# Substitutions in a minibinder against a PIN family toxin

The target was a putative PIN family toxin component of a toxin-antitoxin system from the Terrabacteria group.

Target sequence: MSYIAVFDTNILISALLSTTSYPFQYLALAKTGKIKSVTCQGILDEFREKLLLKCKFSEEMAKAAVDEVLSFSNLVRISRTLKTIPADPDDDRVVECAVMGNVSHIVTGDKLR

Starting 85-residue minibinder: PRLVVLGFDPRRGRLFWLPVSEETARRYARRAREIRDDEEALRELAREIAREVARENGVDPASGPFFVLLEDDGEELSMAFNVRQ

This is the structural model for those sequences.
Amino acid sequence: MSYIAVFDTNILISALLSTTSYPFQYLALAKTGKIKSVTCQGILDEFREKLLLKCKFSEEMAKAAVDEVLSFSNLVRISRTLKTIPADPDDDRVVECAVMGNVSHIVTGDKLR
Amino acid sequence: PRLVVLGFDPRRGRLFWLPVSEETARRYARRAREIRDDEEALRELAREIAREVARENGVDPASGPFFVLLEDDGEELSMAFNVRQ
Repeated sequence: MSYIAVFDTNILISALLSTTSYPFQYLALAKTGKIKSVTCQGILDEFREKLLLKCKFSEEMAKAAVDEVLSFSNLVRISRTLKTIPADPDDDRVVECAVMGNVSHIVTGDKLR
Repeated sequence: PRLVVLGFDPRRGRLFWLPVSEETARRYARRAREIRDDEEALRELAREIAREVARENGVDPASGPFFVLLEDDGEELSMAFNVRQ
């Protein structure tokens, strides 16, 4: 059985910072192809920004982290036709990515499925 | 406590984790608590952590930047630095 998942920014950061965590385990499955990872530029931009500003990564290390996610993920293009009444614009970005990528799972720091 | 050390391999453009023992994490957490209000001292501690952990893993401490994160939620301790020797 093949699962298709989108990972939000907090999950990507957690996977880098804890090798014994569920986020790390999910990313390991994606890296080996056991699940398919879908992402979008908005998620990657937020990931890079948080690595630089919150995590104090150097620019070269932040780029390396983004490039690694890209190496095992399908990048999808976000359509402006999906309209919701969002409580959080960042949540809209993840939902839009999941719809455009036909994902079976959304993995987020607040809600794991 | 949790201590995370990441190195950077410029030839491949990739991050790699440097293993850290629980004993090492506890030792450094005790030291970090004593200086937690002194950012310069914490940065020097992060530099020391990177040096020790790199040597323990056969990595040249001068080879590039290291990311060091140390957290102990029960003690309200959190530090993160990107350091070079």

The site combined two stretches of the target, one around L16 and L17 and another from C55 through the F57 loop to the helix bearing M61, A64 and E68. Binder R2 and W17 hydrogen bonded to the backbone of the first stretch, while binder L6, F8, L15 and F67 laid hydrophobic side chains against the second. Binder R14 and R84 formed salt bridges with target E68 and E60, respectively.

All structures and binding outcomes here were computed predictions, not measurements. Each variant was built on the current lead and compared with it.

## R2H and A80W

Together, R2H and A80W were predicted to bind more weakly than the starting design, which remained the lead. Binder R2 had hydrogen bonded to the backbone of target L17, and A80 had grazed target C55 and K56. The variant could not be placed reliably, so the effects of shortening one side chain and enlarging the other stayed unresolved.

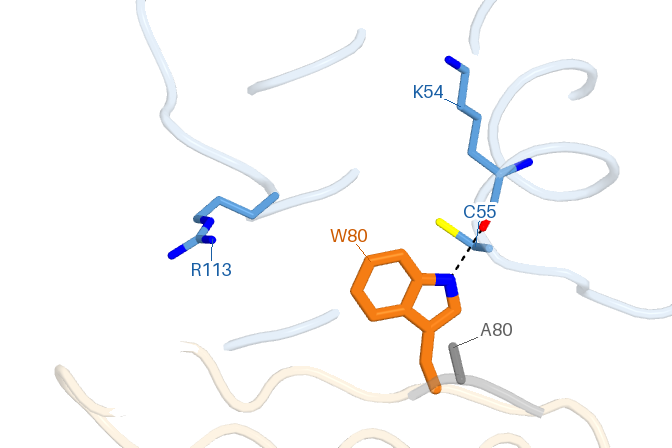
A80W near target K54, C55 and R113, with the old side chain gray, the new one orange and target residues blue. Each close-up shows one of several predicted models, with close polar atoms joined by dashes; a bond that most other predictions lack is treated as absent in the text.

## A80S

The A80S variant was predicted to bind more tightly and became the current lead. Like alanine, serine made only light contact with target C55 and K56. It added a hydroxyl with little extra bulk, but the contacts did not explain the gain.

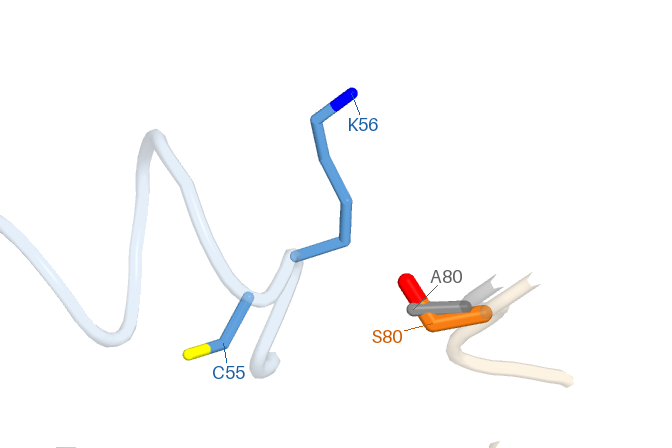
A80S beside target C55 and K56.

## V4A

With V4A, predicted binding was much weaker, and valine was kept. V4, on the binder's first strand, had only brushed target L17, and the alanine variant had no dependable placement. Valine's branched side chain may have mattered by supporting the strand or by covering the target leucine.

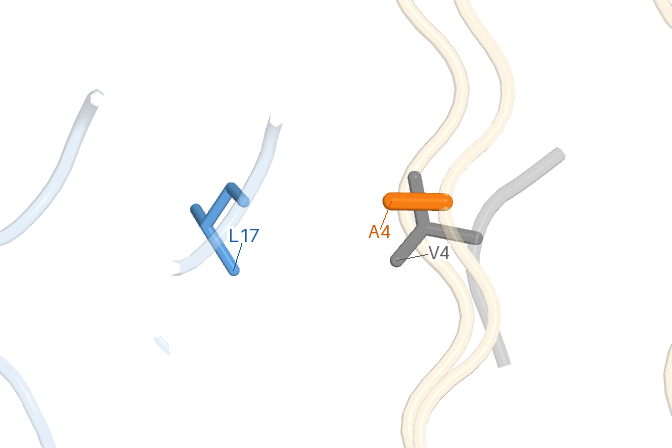
V4A beside target L17.

## F8Y and F67L

Combining F8Y with F67L gave a variant predicted to bind more tightly, and both were carried forward. Binder Y8 lay against target E60, M61 and A64, as phenylalanine had. Binder F67 had reached target L17, C55, F57 and M61, whereas the smaller leucine rested on F57.

Elsewhere, binder S80 gained a hydrogen bond to the backbone of target C55, and binder R2 lost its bond to target L17. Less bulk at position 67 may have let S80 approach the backbone, although neither substitution was tested alone.

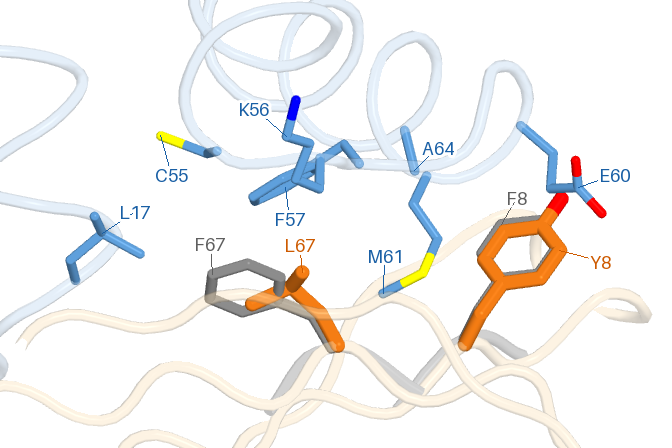
F67L and F8Y with target L17, C55, K56, F57, E60, M61 and A64.

## S80E

S80E was predicted to bind far more weakly and was discarded. Serine had bonded to the backbone of target C55 and sat against K56, while the glutamate variant yielded no trustworthy complex. Glutamate is longer and its charged side chain cannot donate a hydrogen bond, so it probably suited this close approach poorly despite the nearby lysine.

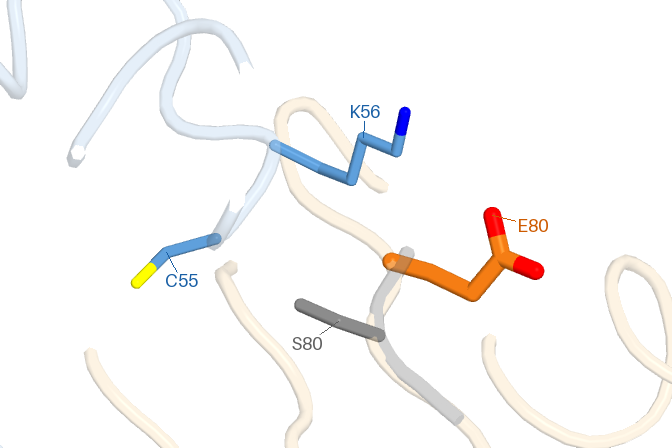
S80E near target C55 and K56, with the variant laid onto the earlier design's pose.

## L6Y and S80E

Pairing L6Y with S80E also weakened predicted binding greatly, leaving the lead unchanged. Binder L6 had rested against target F57, and S80 had engaged target C55 and K56, but the new contacts could not be determined. Because S80E alone had caused a large loss, the result said little about tyrosine at position 6.

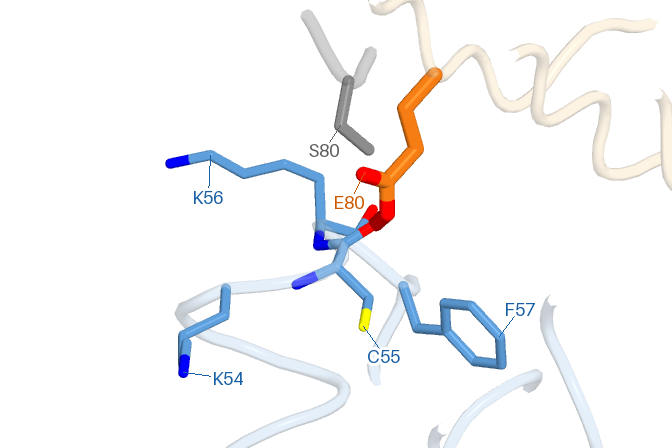
S80E with target K54, C55, K56 and F57.

## G7F

Much weaker binding was predicted for G7F, so glycine stayed. Binder G7 had made marginal contact with target M61, and the variant's position on the target was uncertain. An aromatic ring here may have disturbed the binder's own packing, though no contact established this.

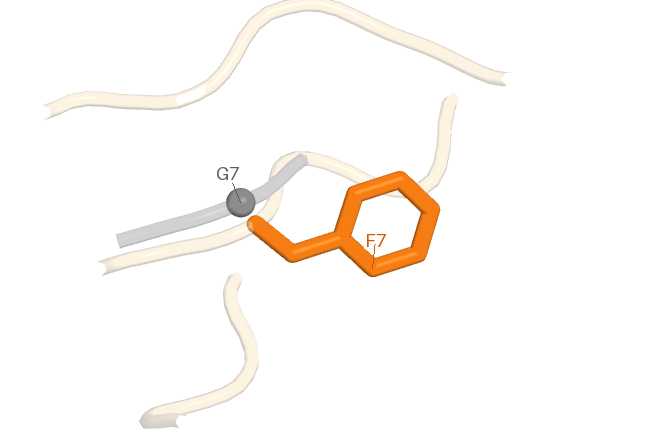
G7F, with no target residue close enough to be drawn.

## R14H and L67F

The variant carrying R14H and L67F was predicted to bind much more weakly and was set aside. In the current lead, binder R14 only skimmed target A64, and histidine did the same. Phenylalanine at position 67 extended the contact from target F57 to L17 and M61.

Binder R2 regained its bond to the backbone of target L17, while binder S80 lost its bond to target C55. This reversed the earlier exchange and suggested that F67 hindered the serine bond, although R14H may also have contributed to the loss.

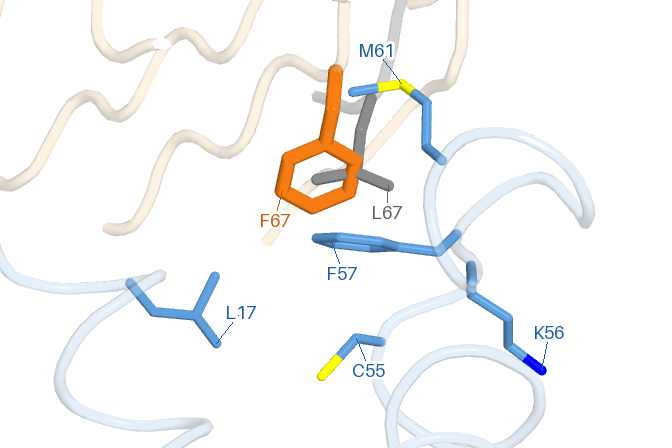
L67F with target L17, C55, K56, F57 and M61.

## G7I and P65Y

G7I with P65Y produced a large drop in predicted binding, and neither was retained. Binder G7 had lightly touched target M61, and P65, in a binder loop, had grazed target S58, E60 and M61. No reliable arrangement emerged for the variant. Replacing glycine and proline can alter backbone shape, so either substitution could have been responsible.

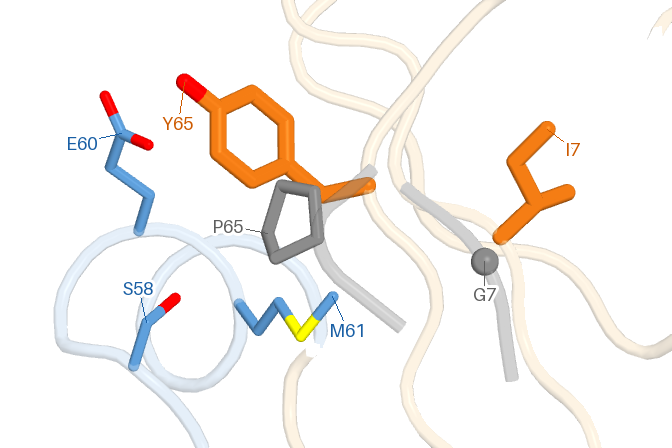
P65Y and G7I near target S58, E60 and M61.

## L69F

L69F was predicted to bind more tightly and became the current lead. Leucine on the binder's third strand had scarcely reached target L17, whereas phenylalanine settled against it. Binder N82 also gained a hydrogen bond to the backbone of target K56. The larger ring plausibly filled spare room beside a hydrophobic target residue and helped seat the sheet.

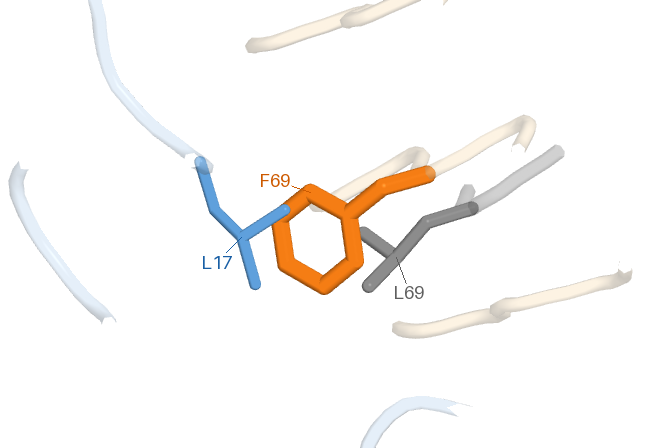
L69F beside target L17.

## F16Y and S80A

With F16Y and S80A, the binder was predicted to bind far more weakly, and the lead stood. Neither residue at binder position 16 contacted the target consistently. A80 lay against target C55 and K56 but lacked serine's hydrogen bond, and binder L67 added contact with target K56. The missing hydroxyl was the likelier cause, given the earlier A80S result, though an indirect effect of F16Y remained possible.

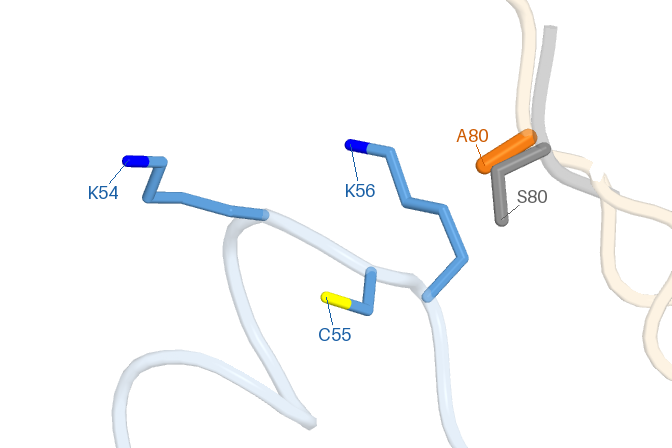
S80A near target K54, C55 and K56.

## L67M and N82P

Predicted binding fell sharply with L67M and N82P, and both were dropped. Methionine kept leucine's contact with target F57 and added K56 and M61. Proline touched target K56 but lost the backbone hydrogen bond made by binder N82. Proline cannot donate such a bond and often distorts strands, which may have outweighed the wider methionine contact.

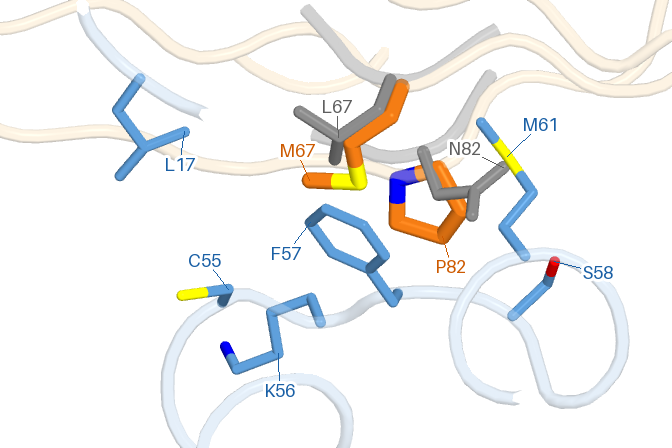
L67M and N82P with target L17, C55, K56, F57, S58 and M61.

## V4S and S80A

V4S combined with S80A was predicted to bind much more weakly and was not kept. Binder S4 exchanged valine's packing against target L17 for a hydrogen bond to its backbone, while A80 lost the bond to target C55. Binder L6 shifted from target F57 to L16, and binder N82 came to rest against target K56. The new bond apparently did not offset the losses, which could not be assigned to one substitution.

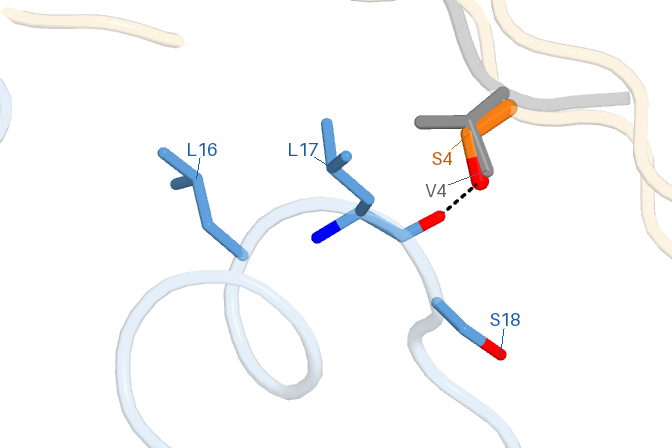
V4S near target L16, L17 and S18.

## R2N and V4T

Tighter binding was predicted for R2N with V4T, and this variant became the current lead. Binder N2 preserved arginine's contact with target S18 and added a hydrogen bond to the backbone of target L17. Binder T4 also bonded to that backbone while keeping valine's packing against L17. Threonine offers a hydroxyl on a branched side chain shaped like valine, which probably suited both roles, although its share of the gain was not isolated.

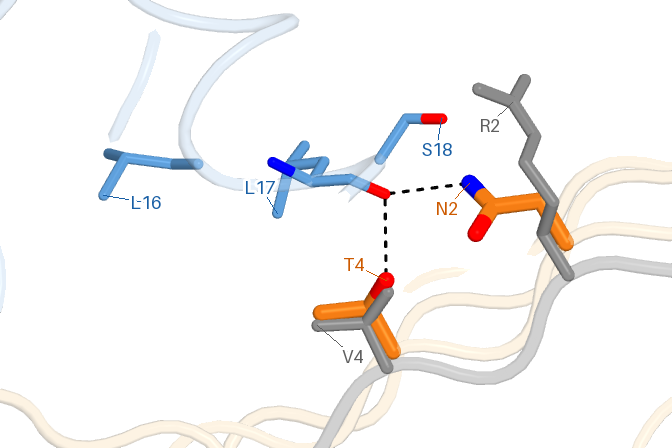
V4T and R2N near target L16, L17 and S18.

## L15F

The L15F variant was predicted to bind far more weakly, so leucine remained. Phenylalanine kept leucine's contacts with target M61, A64 and A65 and also reached F57. However, binder N2 no longer lay against target S18, nor binder S80 against target C55. The ring may have been too large for this helix face, easing other parts of the sheet away from the target.

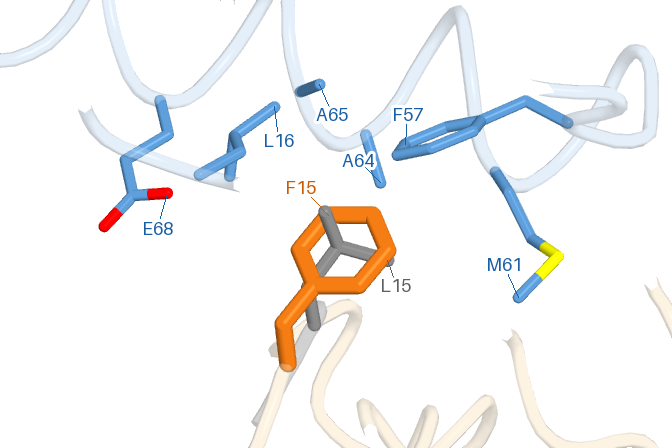
L15F with target L16, F57, M61, A64, A65 and E68.

## T4R and F69I

T4R and F69I together were predicted to bind much more weakly, and neither was adopted. Binder R4 still bonded to the backbone of target L17 but lost threonine's packing, and I69 lost phenylalanine's steady contact with the same residue. Binder N2 lost its contacts with target L17 and S18, and binder S80 its bond to target C55. New contacts from binder L6 and P65 to target M61, and from binder W17 to target L17, apparently did not compensate.

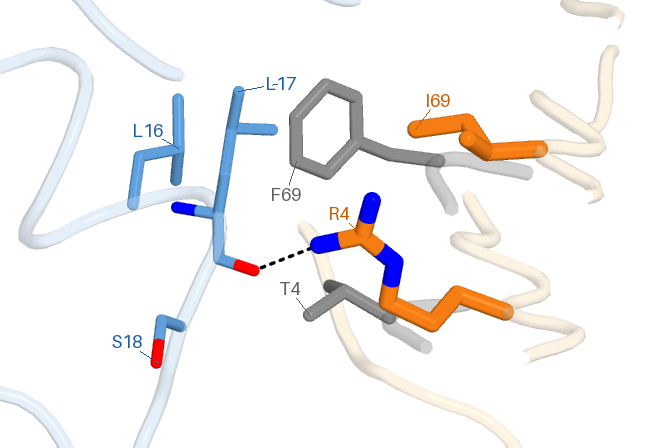
T4R and F69I near target L16, L17 and S18.

## The final design

The best design was the R2N and V4T variant, which also carried F8Y, F67L, L69F and A80S. It was predicted to bind far more tightly than the starting design, and its interface was modelled with confidence.

Final sequence: PNLTVLGYDPRRGRLFWLPVSEETARRYARRAREIRDDEEALRELAREIAREVARENGVDPASGPFLVFLEDDGEELSMSFNVRQ

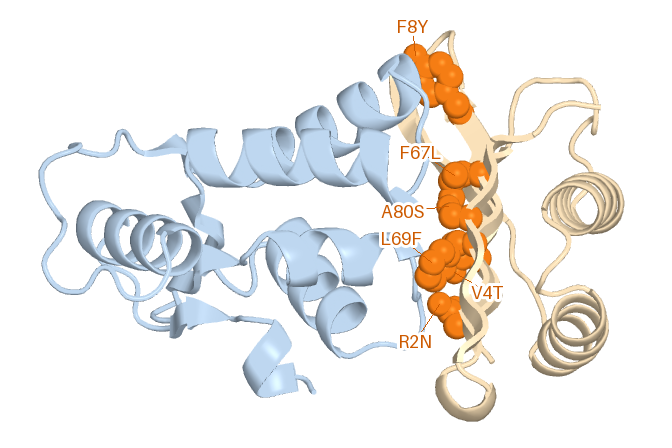
The final complex, with the target pale blue, the binder pale orange and side chains that differ from the start as orange spheres.

## What this target wants from a binder

The predictions favored a hydrophobic center flanked by hydrogen bonds to the target backbone. On one side, binder N2 and T4 bonded to target L17, while binder W17 bonded to target L16 and covered T19 and F24. On the other, binder S80 and N82 bonded to target C55 and K56. Compact polar side chains suited positions 2, 4, 80 and 82, with the clearest support for serine at 80.

In the center, the favored design placed leucines at binder positions 6, 15 and 67 over the surface around target F57 and M61. Aromatic rings fitted at position 69, against target L17, and at position 8, along the target helix.

The predictions disfavored alanine at binder position 4, phenylalanine at 7 or 15, and glutamate at 80, each tested alone. Proline at 82 and a return to phenylalanine at 67 were suspect, but were tested only alongside other substitutions. Broader hydrophobic contact was not favored when it came with the loss of contacts at the polar flanks.